Changes to a minibinder against ScpB

The surface covered by this binder belongs to ScpB, a subunit of the SMC-Scp complex, here from the bacterial candidate phyla. It consists of helices and loops that present a patch of aliphatic and aromatic side chains, with charged residues alongside.

Target sequence: MSETDSPGPESPISSSRPIEEKIIEAILFATPEPISLKRIAAIAEVPPERVRAVIDELNRFYKETDRPYRVRFIARGYQLYTVPSLARWVDPVRSGKRLQLSRAALETLAIIAYHQPITRIEIEKRRGVDSSGVIHTLLEAGMITTAGREHRPGRPFRYRTTRLFLKCFGLKDLSELPPLEDDQEDRRAT

Starting binder, 63 residues: MTKREKRIEKVREQLKDELKLIEAMLEAFEKKMSEDSFYEYSPFFEKLEEAKDEVEERLEEIK

This is the structural model for those sequences.
Amino acid sequence: MSETDSPGPESPISSSRPIEEKIIEAILFATPEPISLKRIAAIAEVPPERVRAVIDELNRFYKETDRPYRVRFIARGYQLYTVPSLARWVDPVRSGKRLQLSRAALETLAIIAYHQPITRIEIEKRRGVDSSGVIHTLLEAGMITTAGREHRPGRPFRYRTTRLFLKCFGLKDLSELPPLEDDQEDRRAT
Amino acid sequence: MTKREKRIEKVREQLKDELKLIEAMLEAFEKKMSEDSFYEYSPFFEKLEEAKDEVEERLEEIK
């Protein structure tokens, strides 16, 4: 009895990282989409401020060890993203869904981003041209969607931007859009 | 104003409005690039810069 697996010292590194750091890192690795601070905190059963601190610690560790990814806050949530200097090698692995939007589509997207929820007629008044084609393109690309879960006959669709829009533009949320400059609109008085 | 002059002014105002939207979106990208040393991705940034050049050229043409 006394001589069996004589107690040797346990490996001191077996508990070198807090378990909550591992849990939060695993959540960030596994999530298919950006995950909110509130949701991470609920799953990991820790306060949101502790989640932020863990994420800061993870990013410091990733930088110090030259990992090819960082945790970023984009589209109202946290997710791991590869460092931009590797985009050349990472881009082909993505599903090939690099959006190429025409000037007309980009203008329409910007109108929706700033004036959502907005109808097609309101978009057309601002653009001065039929916009059904570009709206269809933006819907198929997933950059905009209808407001709400359903539409009904006789009510005009209202459009808004999606989380994909936020991801493509690297925005945390819509509040990062700069305000439009008003003083440029009054230069042509004739 | 002639009908032609009114049409030109309407186009000018629409181009100015478009330019304002483009510049706002570019400002969003530029702010992210200055705040995040790891942010170099700009596929829409390049397209927005191209669109800005086109609109500015058109505005100059109809002065």

All structures were computed, as was every verdict on whether a change strengthened, weakened or maintained binding; nothing was measured.

In the starting model, Leu21, Ala24, Met25 and Phe29 of the binder's first helix lay against target residues including Ala110, Tyr114 and Phe169. A loop led to the second helix, which reached target Leu101 and Arg103. Each trial was made from, and compared with, the parent sequence, meaning the best design up to that point.

Trial 1 changed leucine 21 to alanine in the first helix, where the leucine had rested against target Ala110, Ile111 and Leu180. Predicted binding was reduced, and the change was dropped. Alanine reached only Ala110, and binder Glu18 lost its salt bridge to target Arg103. New polar contacts elsewhere apparently could not make up for the poorer hydrophobic coverage.

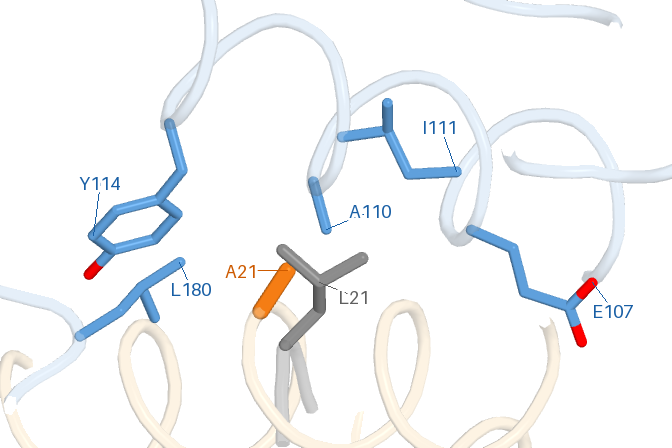
Leucine 21 to alanine, with the old side chain gray, the new one orange and target residues, including Ala110, Ile111 and Leu180, blue. Only one of the repeated predictions is pictured each time, with dashes for its possible hydrogen bonds; the text counts only contacts that most of the models share.

Trial 2 changed aspartate 17 to arginine, alanine 24 to lysine and alanine 28 to tyrosine, all in the first helix. Asp17 had no lasting contact, Ala24 sat against target Tyr114, and Ala28 grazed target Leu171 and Pro178. The predicted loss was large, and the parent sequence stayed. The binder could not be placed reliably. Larger side chains may not have fitted at the alanine sites, though no change was tested alone.

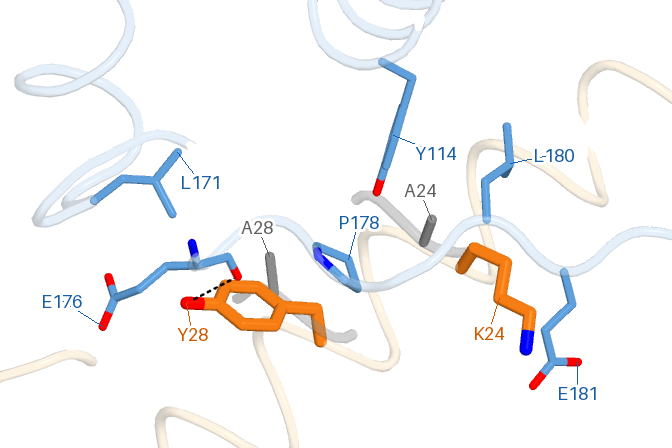
Alanine 28 to tyrosine and alanine 24 to lysine, near target Tyr114, Leu171 and Pro178.

Trial 3 changed leucine 15 to arginine, lysine 16 to aspartate and lysine 32 to glycine in the same helix. Leu15 had brushed target Arg103, Lys16 had no regular partner, and Lys32 formed a salt bridge with target Glu176. Predicted affinity was far lower, and the set was discarded. No dependable binding arrangement emerged. Removing the salt bridge, loosening the helix with glycine or putting positive charge near Arg103 could each have contributed.

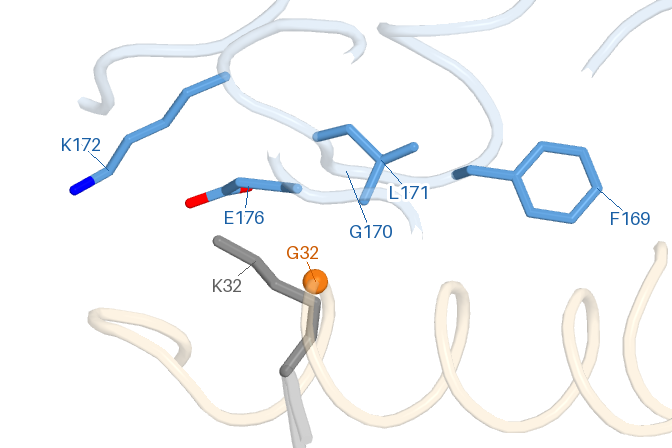
Lysine 32 to glycine, near target Gly170 and Glu176.

Trial 4 changed lysine 20 to arginine in the first helix, tyrosine 39 to proline in the loop and phenylalanine 44 to leucine in the second helix. Lys20 had skimmed target residues 180 to 182, and Tyr39 target Arg72, Pro84, Phe169 and Gly170. Phe44 had nestled among target Leu99, Leu101, Leu106, Met143, Cys168 and Phe169. Predicted binding was improved, and this became the parent sequence.

Arg20 lay against target Glu181, Pro39 had no stable contact, and Leu44 retained target Leu101, Cys168 and Phe169. Binder Lys32 and Leu48 gained packing against target Gly170 and Phe169, respectively. The smaller leucine may have let the helices settle differently, or proline may have stiffened the loop, but the gain belonged to the three together.

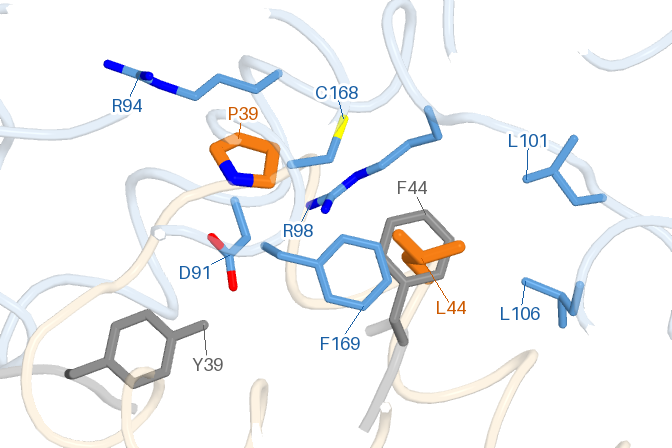
Phenylalanine 44 to leucine and tyrosine 39 to proline, with target Arg94, Leu101, Cys168 and Phe169.

Trial 5 changed glutamate 40 to glutamine, at a loop position without a consistent target partner. Predicted binding was essentially unchanged, so glutamate remained. Glutamine found no partner either, suggesting that this charge mattered little.

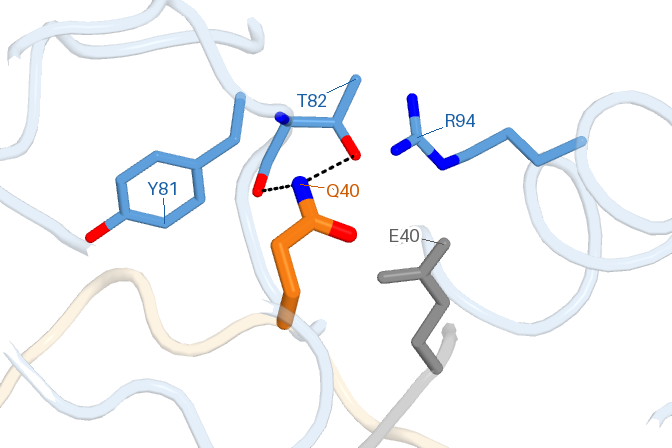
Glutamate 40 to glutamine, with the old binder overlaid on the new pose, near target Tyr81, Thr82 and Arg94.

Trial 6 changed aspartate 36 to isoleucine in the loop, where aspartate had lightly touched target Arg72. The variant was inferior by the score and was set aside. Yet isoleucine packed against target Arg72, Ile74 and Tyr81, and binder Ser37 gained a backbone hydrogen bond to target Thr82. These added contacts did not explain the result.

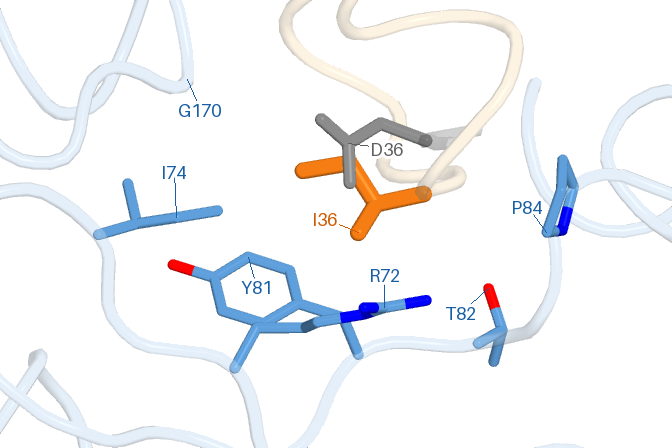
Aspartate 36 to isoleucine, beside target Arg72, Ile74 and Tyr81.

Trial 7 changed glutamate 40 to glutamine, tyrosine 41 to valine and serine 42 to lysine, where the loop entered the second helix. Only Tyr41 had reached the target, glancing off Arg98. The combination was predicted to diminish binding greatly and was not kept. The binder shifted, with Gln40 just reaching target Arg94 and Val41 target Phe169. Despite new polar contacts elsewhere, binder Glu18 parted from target Arg103 and Glu107, and binder Leu48 from Phe169. Since Gln40 alone had been neutral, the other changes, or the combination, probably caused the loss.

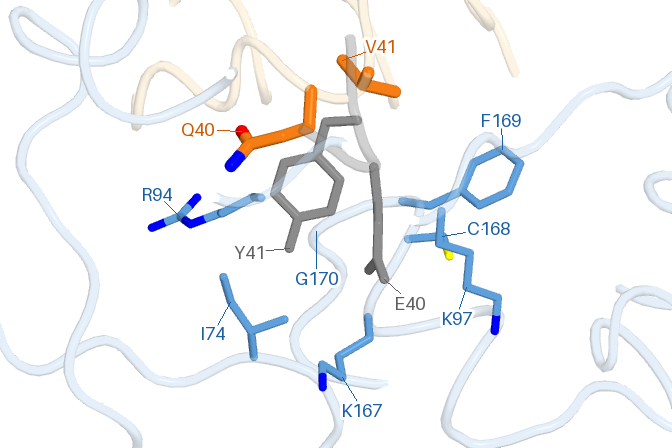
Tyrosine 41 to valine and glutamate 40 to glutamine, with target Arg94 and Phe169.

Trial 8 changed glutamate 18 to leucine, arginine 20 to alanine and leucine 44 to phenylalanine. In the first helix, Glu18 had formed a salt bridge with target Arg103 while lying close to target Glu107, and Arg20 had met target Glu181. Leu44 had contacted target Leu101, Cys168 and Phe169. Predicted affinity was lower, and the parent sequence stood. Leu18 kept only Glu107, Ala20 grazed target Leu180, and Phe44 regained its broad original contacts. The missing salt bridge was a plausible cause, though it was not isolated.

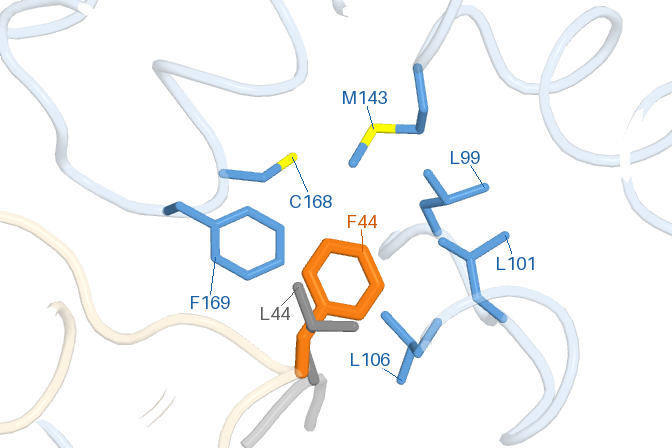
Leucine 44 to phenylalanine, among target Leu99, Leu101, Met143 and Phe169.

Trial 9 changed proline 39 to aspartate, at a loop position that had stood clear of the target. Predicted affinity stayed about level, and proline was retained. Aspartate only brushed target Pro84 and Ser85. Proline's rigidity therefore seemed unnecessary for the gain in trial 4.

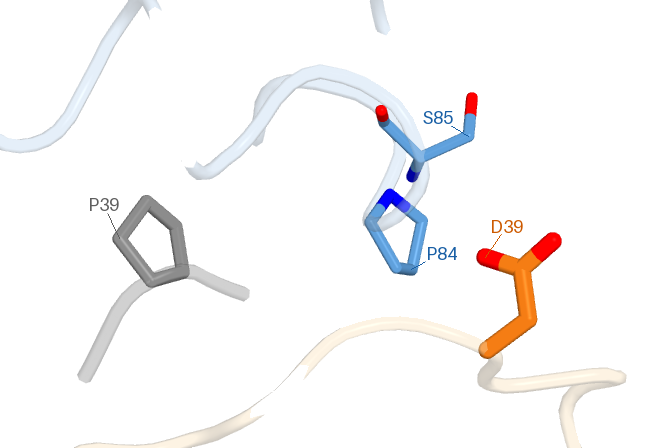
Proline 39 to aspartate, with the old binder overlaid on the new pose, near target Pro84 and Ser85.

Trial 10 changed glutamate 18 to glutamine, removing a charge that had paired with target Arg103 but also sat near the negative target Glu107. A predicted loss followed, and glutamate stayed. Glutamine hydrogen-bonded to Glu107 but gave up Arg103, as did binder Val55. Attraction to the arginine apparently outweighed any repulsion from Glu107, in keeping with trial 8.

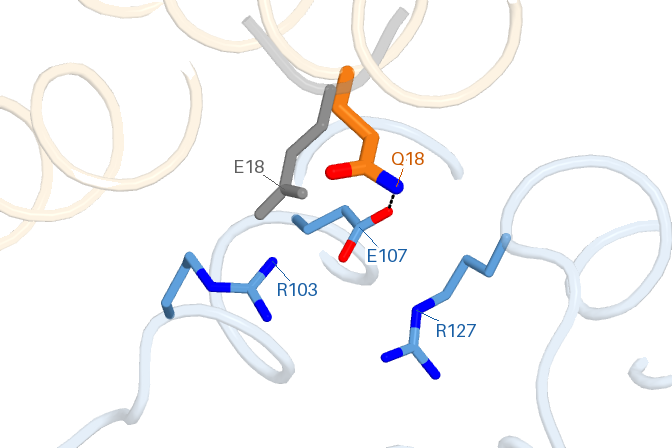
Glutamate 18 to glutamine, with target Arg103, Glu107 and Arg127.

Trial 11 changed glutamate 35 to tyrosine at the end of the first helix, where glutamate had made no persistent target contact. Predicted binding was sharply reduced, and the change was rejected. Tyrosine made no such contact either. Binder Lys32 came near the like-charged target Arg72, but the contacts offered little explanation for so large an effect.

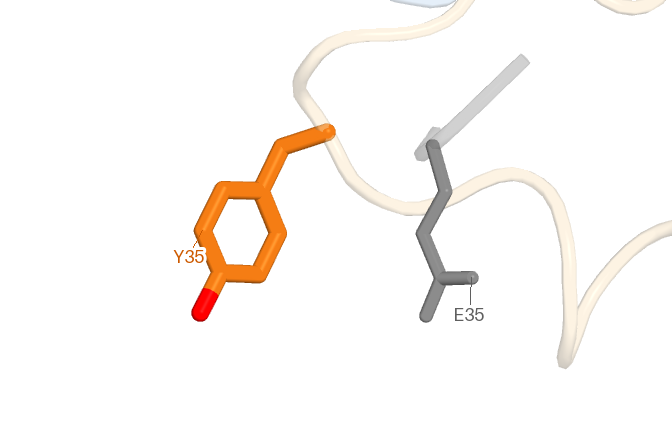
Glutamate 35 to tyrosine, with the old binder overlaid on the new pose and no target residue near enough to draw.

Trial 12 changed phenylalanine 29 to leucine in the first helix, where the ring had leaned on target Cys168 and Phe169. The two designs were comparable by the score, and phenylalanine remained. Leucine still met Phe169, so an aliphatic side chain seemed sufficient.

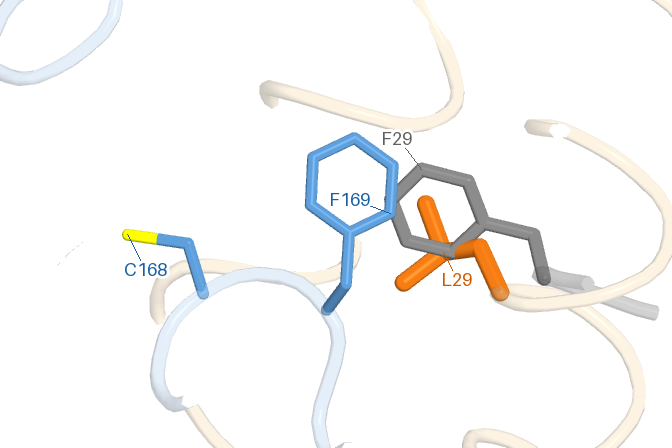
Phenylalanine 29 to leucine, beside target Cys168 and Phe169.

Trial 13 changed glutamate 35 to leucine, again replacing a residue with no regular target partner. This was predicted to diminish binding and was not adopted. Leucine likewise had none, leaving the result unexplained by contacts. With both hydrophobic replacements faring poorly, glutamate may have helped through overall charge or the conformation of the helix end.

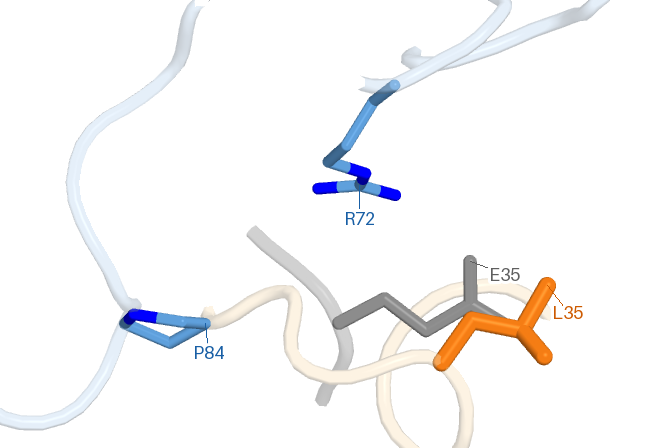
Glutamate 35 to leucine, with target Arg72 and Pro84.

Trial 14 changed serine 37 to lysine, glutamate 40 to aspartate and leucine 44 to isoleucine. The two loop residues had lacked stable contacts, while Leu44 had lain against target Leu101, Cys168 and Phe169. The variant was far inferior by the score and was discarded. Its position on the target was uncertain. Beta-branched isoleucine may have suited the helix poorly, but the loop changes could equally have been responsible.

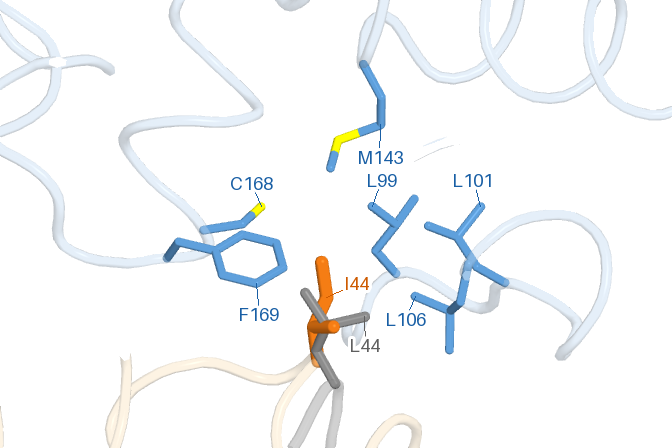
Leucine 44 to isoleucine, with target Leu101, Cys168 and Phe169.

Trial 15 changed lysine 47 to glutamine in the second helix, where lysine had made only marginal contact with target Gln100, Leu101 and Leu106. The change was predicted to boost binding and entered the parent sequence. Glutamine hydrogen-bonded to the target backbone at Leu99 and Leu101 and rested against Gln100, while binder Arg20 gained a salt bridge to target Asp182. An amide can both donate and accept hydrogen bonds, which probably suited this loop's available backbone.

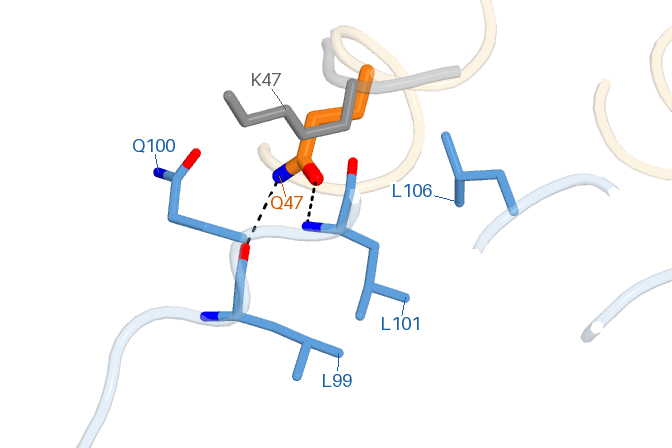
Lysine 47 to glutamine, beside target Leu99, Gln100 and Leu101.

Trial 16 changed leucine 48 to serine in the second helix, where leucine had packed against target Leu106 and Phe169. Predicted affinity was much lower, so leucine was kept. Serine scarcely reached Leu106, and binder Met25 lost contact with target Phe165. A small polar residue probably left the hydrophobic center underfilled.

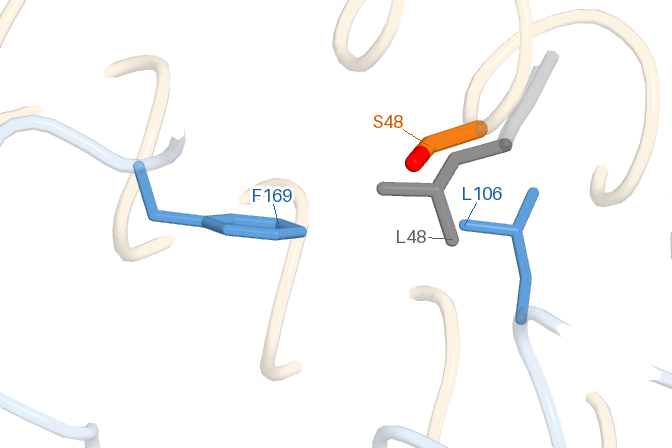
Leucine 48 to serine, with target Leu106 and Phe169.

The best design overall came from trial 15. It carried lysine 20 to arginine, tyrosine 39 to proline, phenylalanine 44 to leucine and lysine 47 to glutamine. Its predicted binding was greatly improved over the start, and its interface was modelled with confidence.

Final sequence: MTKREKRIEKVREQLKDELRLIEAMLEAFEKKMSEDSFPEYSPLFEQLEEAKDEVEERLEEIK

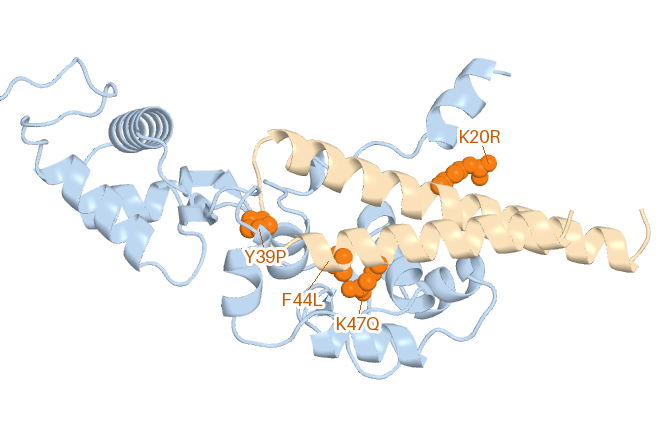
The whole final complex, with the target pale blue, the binder pale orange and side chains that differ from the start as orange spheres.

The predictions favored a well-filled hydrophobic center, with binder Leu21 against target Ala110 and Ile111, and binder Leu48 against target Leu106 and Phe169. Binder Met25, Phe29 and Leu44 also gathered around Phe169. Leucine served about equally at position 29, while position 44 was never tested alone. Around this center, the predictions favored glutamate at binder position 18 for target Arg103 and glutamine at 47 for the target loop backbone. Binder Arg20 and Lys32 paired with target Asp182 and Glu176, though their separate contributions were unresolved.

The predictions disfavored shrinking binder Leu21 or Leu48, neutralizing Glu18, and placing hydrophobic residues at 35 or isoleucine at 36. Combined changes also suggested caution over enlarging binder Ala24 and Ala28 or replacing Tyr41 and Ser42. Extra contacts alone did not ensure higher predicted affinity.